A phenylalanine, one helical turn from a tryptophan, marked the site on this target, a GYD domain from Halobacteria. The site also took in a neighboring strand and the acidic C-terminal tail. The binder was a 91-residue helical minibinder.

Target sequence: MPTYITHVDVDGDEYQNPQELASIWGSIREDVRQLGGEILDTHVVLGPYDFDVRFEVSDDWEAFQVTQVIERHGLDTETMQALPIERLGEVVEDV

Starting binder: SALRRLKAELLIRQYNGAQGYYAKVREQGYEITLSDEEQEKYDKMVSLTEQAIAKFEAGNVTDEDVELLYEAERLGNEVRRVVSKQVIAQQ

Predicted structure:
Amino acid sequence: MPTYITHVDVDGDEYQNPQELASIWGSIREDVRQLGGEILDTHVVLGPYDFDVRFEVSDDWEAFQVTQVIERHGLDTETMQALPIERLGEVVEDV
Amino acid sequence: SALRRLKAELLIRQYNGAQGYYAKVREQGYEITLSDEEQEKYDKMVSLTEQAIAKFEAGNVTDEDVELLYEAERLGNEVRRVVSKQVIAQQ
């Protein structure tokens, strides 16, 4: 199952307090499950983004349905596919 | 770099995923309208990525190709946000 990491920013003044912001993640998790995906981890982060979300889907195109679900809650996303660290042992040099 | 080929692989897979998402959006009957500027970004994203795919399959991808793939990804994400917002507005 493909795994993704998405960096999430709160869009403008969508949320007034941290409790309101925290409450949306339960809804997002359920929406992702209804799409057939799974949120594996969600963290509030210090840096140029507000949240870091790790999730998995059945097919790569479904990752963008997940980002759409997140964005529906007034959030912006920047999403990247992630591989297990073990893939580094399988890297083949170009010829 | 040591990650050159892996980065190219992941960026190409993300491109293919985005293309699949757009196909699904159209199949579901959503109306998507891109401005000339947005269409130009989409076209450049496709051009840069398809050139890199050919080199990746030939085993010839370079660090410069990976940088072009990152540029394509940035352009692609801008267009994806536009599509996402239009789909949301029609729901």

Binder helix 1 ran from the target's tail, past target Q81 and L83, to the aromatic pair, target F64 and W61. Helix 3 met target F64, Q68, E71, R72 and the strand at T77. Below, residues belong to the binder unless marked as the target's. Nothing was measured in a lab: all structures were predicted, and each outcome was judged from the computed interface.

The first candidate, G20→Q + R81→A, ranked about level with the start. Glutamine rested against target W61, which glycine had only grazed, while alanine gave up the arginine's hydrogen bond to the backbone of target T77. Gain and loss may have cancelled, or both may have been minor. The start remained the running best.

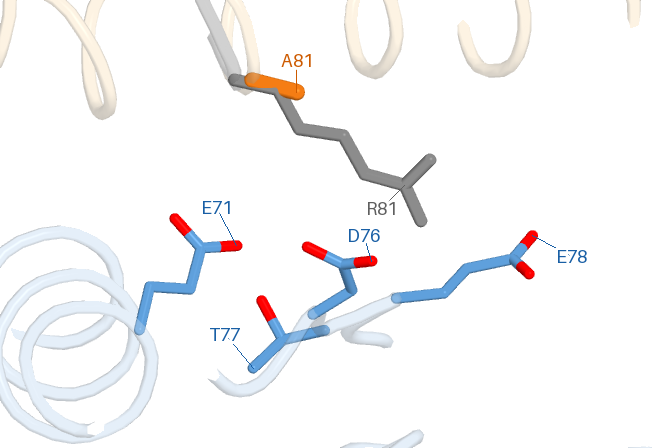
R81→A beside target E71, D76, T77 and E78, with the old side chain gray, the new one orange and target residues blue. Only one of the repeated predictions is pictured each time, with dashes for its possible hydrogen bonds; the discussion ignores those that don't recur across predictions.

Q14→T + A18→I + G20→E ranked worse. Q14 had touched target F64 and hydrogen-bonded to the backbone of target T79 and Q81, whereas the shorter threonine held no lasting contact. Isoleucine met target F64 as alanine had, and E20 found no partner. R13 also lost its salt bridge to target D60, so lost polar contacts were a plausible cause.

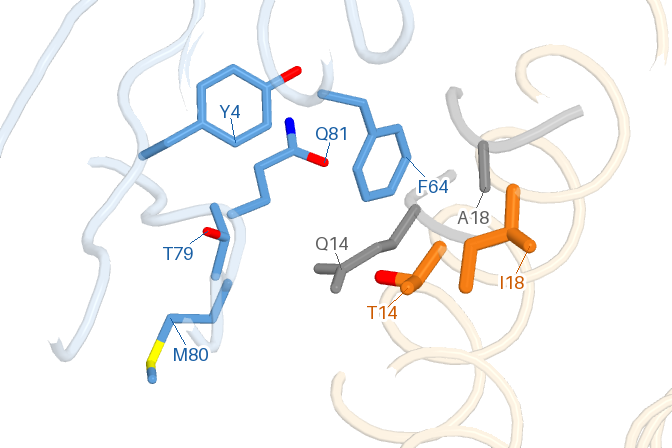
Q14→T and A18→I near target F64, T79 and Q81.

R4→P + R81→A + I88→Q ranked far worse, and the binder could not be placed reliably. R4 had paired with target D94, and I88 had lain against target Q68, E71 and R72. Since R81→A had been tolerated earlier, suspicion fell on the proline in a helix or the polar replacement for isoleucine.

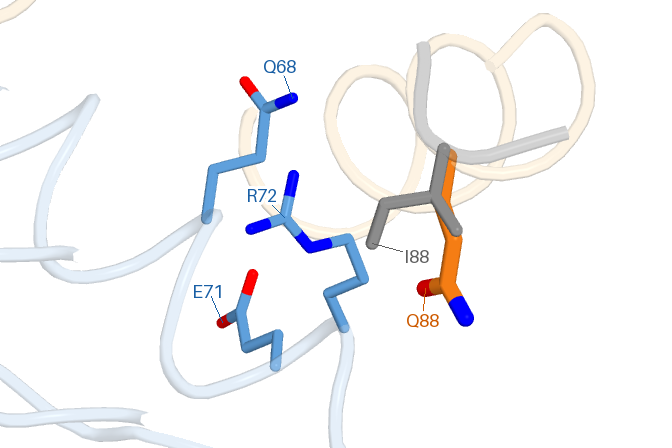
I88→Q with target Q68, E71 and R72.

With L10→Y + N77→V + I88→V, the design ranked far worse. No dependable model of the complex emerged. Tyrosine may have crowded target Q81 and L83, where leucine had fitted, or valine may have been too short at 88. N77 had only skimmed the target strand, but its replacement could not be ruled out.

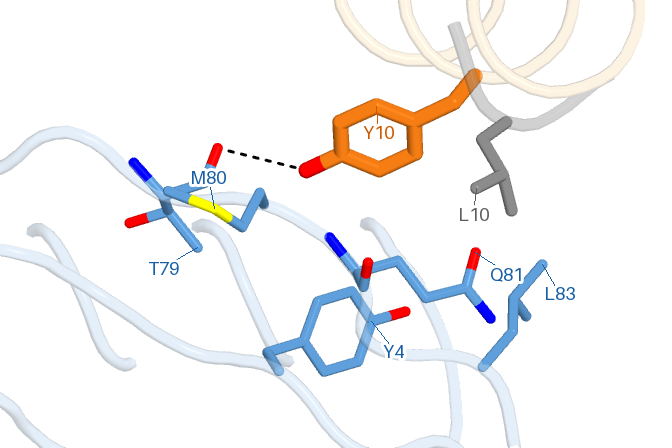
L10→Y near target Y4, Q81 and L83.

G17→L + I88→Y ranked far worse, leaving the binder's position uncertain. G17 had sat close to target D60, W61 and F64, perhaps without room for leucine. Equally, a tyrosine ring may not have fitted where I88 had met the target helix.

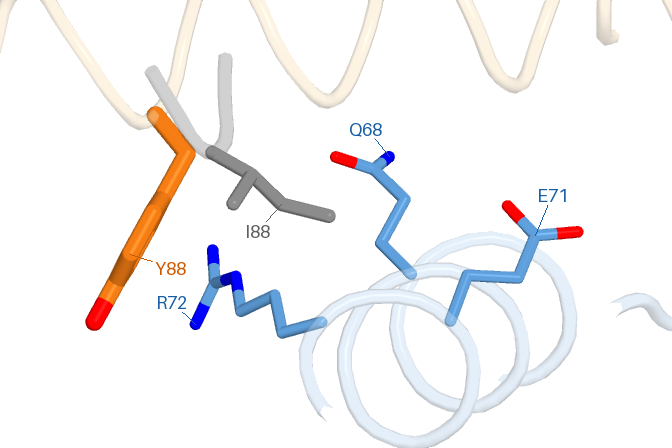
I88→Y with target Q68, E71 and R72.

The candidate R13→A + K24→M + R80→K also ranked far worse, with no trustworthy arrangement to inspect. R13 had paired with target D60, and K24 had leaned on target W61. R80 had touched target F64, hydrogen-bonded to target T67 and T77, and formed a salt bridge with target E71. Lysine kept the charge but lacked arginine's branched set of hydrogen-bond donors, one possible cost among several.

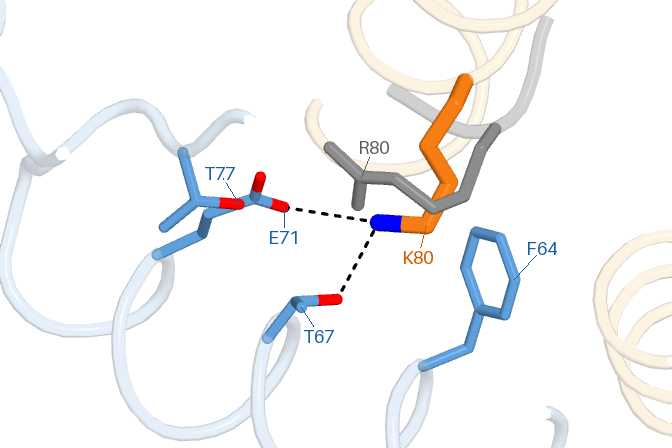
R80→K among target F64, T67, E71 and T77.

R81→N + Q91→F ranked worse. Phenylalanine settled against target R72, which glutamine had scarcely reached, but asparagine lost the hydrogen bond to the backbone of target T77, and Y21 left target Q65. That bond had been lost before without penalty, so the contacts did not clearly explain the drop.

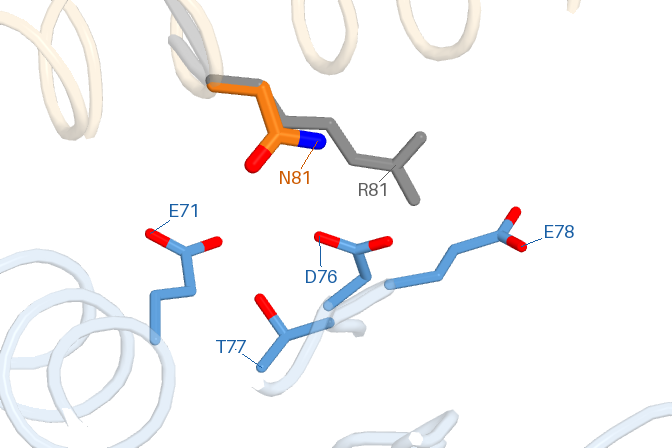
R81→N near target E71, D76 and T77.

R5→W + E73→D left the ranking essentially unchanged. Tryptophan gave up the salt bridge to target D94 and found nothing steady instead. The shorter aspartate withdrew a negative charge from beside target E78, which may have compensated.

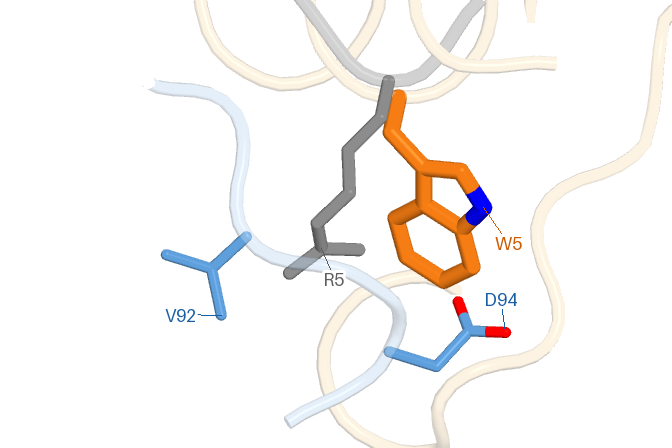
R5→W beside target V92 and D94.

R4→K + R5→Y ranked on a par with the running best. Both arginines had paired with target D94; now lysine merely brushed target E93, and tyrosine lay against it. The salt bridges to the tail therefore seemed dispensable.

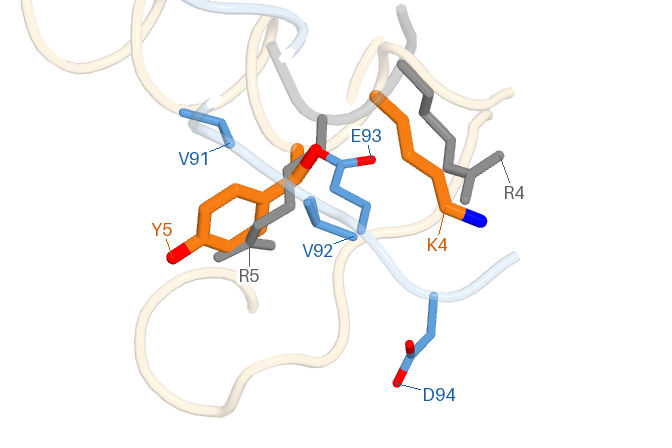
R5→Y and R4→K along target V91, V92, E93 and D94.

The pair L10→A + R80→Q ranked worse. Alanine hardly reached target Q81 and L83. Glutamine stayed on target F64 but lost the arginine's bonds to target T67, E71 and T77, as might be expected of a shorter, neutral side chain. Either loss could have been responsible.

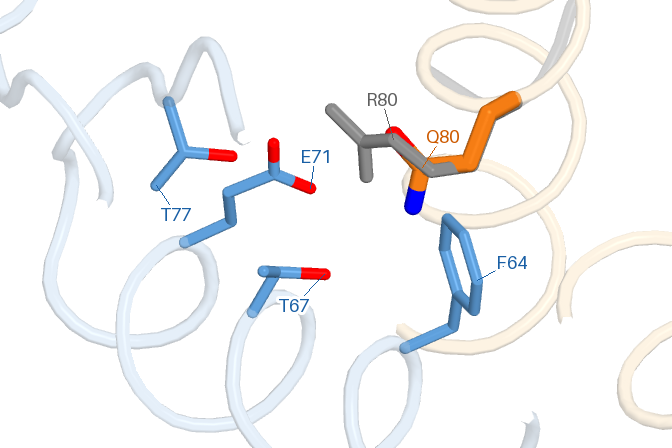
R80→Q among target F64, T67, E71 and T77.

E9→W + R13→Q + Q91→W ranked far worse, and the predicted placement was too uncertain to yield contacts. The replacements removed the charges that had paired E9 with target R87 and R13 with target D60, while adding bulky rings. Those effects could not be separated.

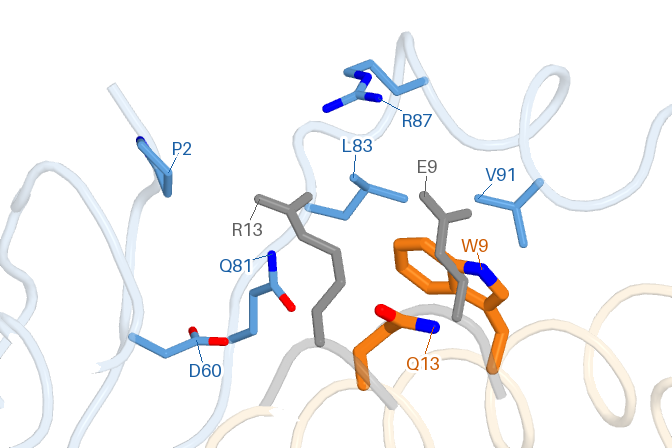
R13→Q and E9→W near target D60, Q81, L83 and R87.

R4→K + R81→L made no real difference to the ranking. Lysine lost hold of target D94, and leucine traded the backbone hydrogen bond for packing against target E71 and D76. K85 gained salt bridges to target D11 and D76, without net benefit.

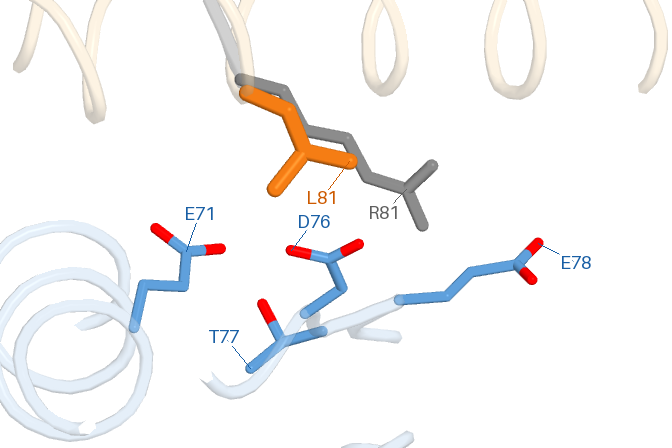
R81→L near target E71, D76 and T77.

R13→N + V61→L ranked about the same as the running best, still the start. Asparagine dropped the salt bridge to target D60 and hydrogen-bonded to target Q81, apparently a fair exchange. Loop position 61 lost its faint touch on target D94, while A2 gained contact with target V91, and L6 with target R87 and L88.

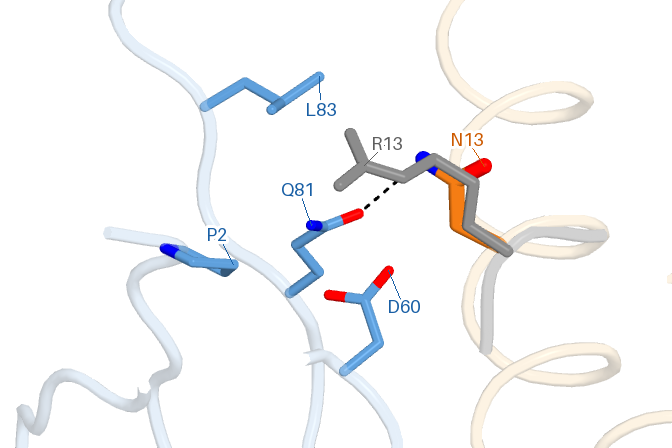
R13→N with target D60, Q81 and L83.

L10→A + G20→E ranked better and became the running best. Alanine kept contact with target Q81, and glutamate lay against target W61 and hydrogen-bonded to it, a natural pairing of carboxylate and indole NH. L6 gained target V91, while Q14 lost target F64 and its bond to the backbone of target Q81. A smaller residue at 10 may have let helix 1 resettle, but neither replacement was tested alone, and each had appeared in a candidate that ranked worse.

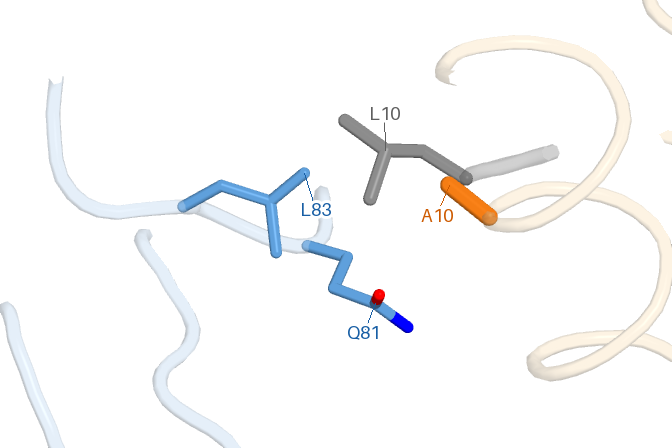
L10→A beside target Q81 and L83.

R13→N + Q14→T + D36→P ranked better than that design, and all were carried forward. Asparagine left target D60 and both hydrogen-bonded to and rested on target Q81. Threonine nestled against target Y4 and F64, where Q14 had by now made only glancing contact. Position 36, in helix 2, had no steady contact before or after. E20 lost its hydrogen bond and R4 its salt bridge, but A2, L3 and L6 gained nonpolar contacts. Threonine had found no partner earlier, so its fit probably depended on its neighbors.

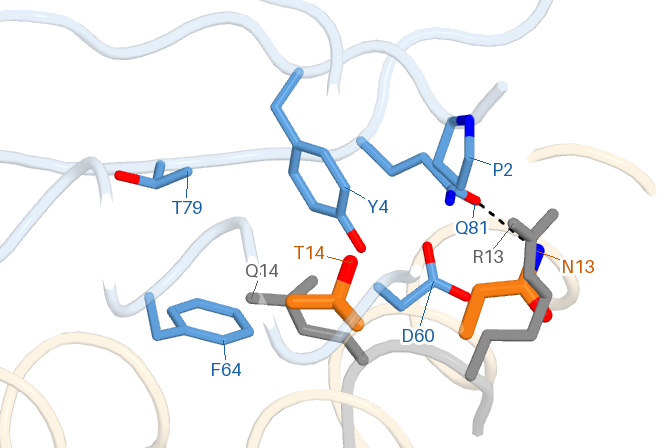
R13→N and Q14→T near target Y4, D60, F64 and Q81.

T14→H + Y21→M + Q91→D ranked far worse than the new running best. Histidine lost threonine's packing on target Y4 and F64. Methionine retained target W61 and F64 but lost target Q65 and, lacking a hydroxyl, the hydrogen bond to target Q68. Aspartate turned a hydrogen bond with target R72 into a salt bridge. Packing on target L83 and L88 also thinned, suggesting that helix 1 sat less snugly.

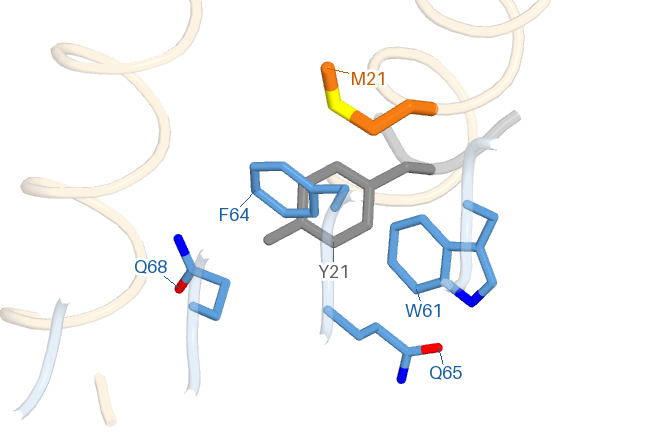
Y21→M with target W61, F64, Q65 and Q68.

A2→H + A18→L ranked level with the running best and was not kept. Histidine retained target V91 and added contact with target L88 and a hydrogen bond to the backbone of target R87. Leucine touched target F64 as alanine had. L3, L6 and E9 each lost some packing, perhaps offsetting the gains.

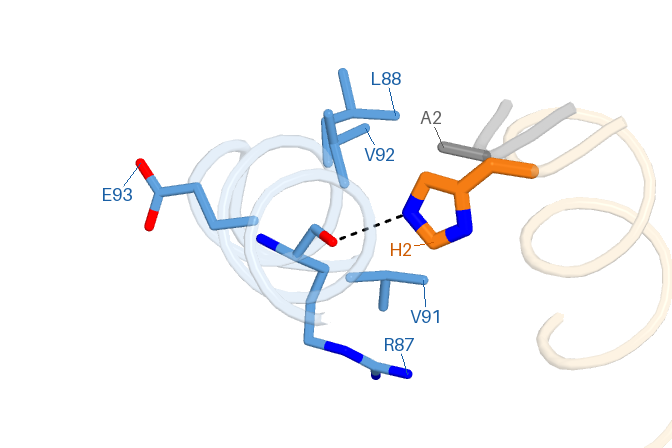
A2→H near target R87, L88 and V91.

The best design overall carried L10→A + R13→N + Q14→T + G20→E + D36→P. It ranked far better than the start, and its interface was predicted with confidence.

Final binder: SALRRLKAEALINTYNGAQEYYAKVREQGYEITLSPEEQEKYDKMVSLTEQAIAKFEAGNVTDEDVELLYEAERLGNEVRRVVSKQVIAQQ

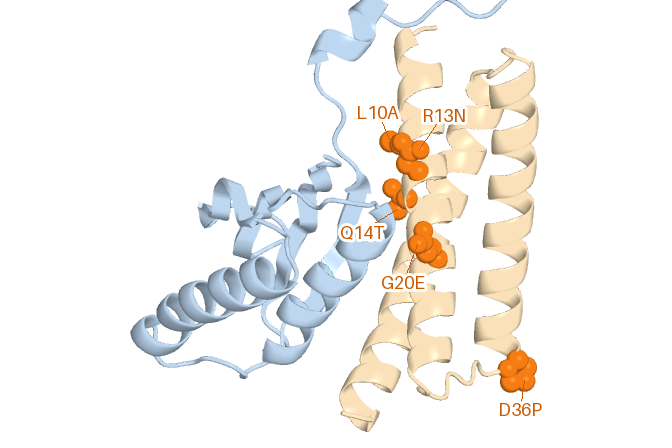
The whole final complex, with the target pale blue, the binder pale orange and side chains that differ from the start as orange spheres.

For this target, the predictions favored a helix with compact side chains in its middle: alanine at 10 against target L83, a short amide at 13 for target Q81, and threonine at 14 against target Y4 and F64. These were favored in combination, with no individual benefit established. Around target W61 and F64, the preferred design placed A18, the long side chains of E20, K24 and R80, and Y21, which also hydrogen-bonded to target Q68. Near the tail, nonpolar A2, L3 and L6 covered target L88 and V91, and acidic E9 paired with target R87. On helix 3, small polar S84 bonded to target E71, while branched, nonpolar V87 and I88 lay along the target helix.

The predictions showed little preference for salt bridges to target D94 or for arginine at 81. They disfavored every candidate that replaced I88, R80, Y21, E9 or G17, put a ring at 10 or 14, or put proline at 4. Those replacements always came with others, so they stood as changes to avoid until tested singly.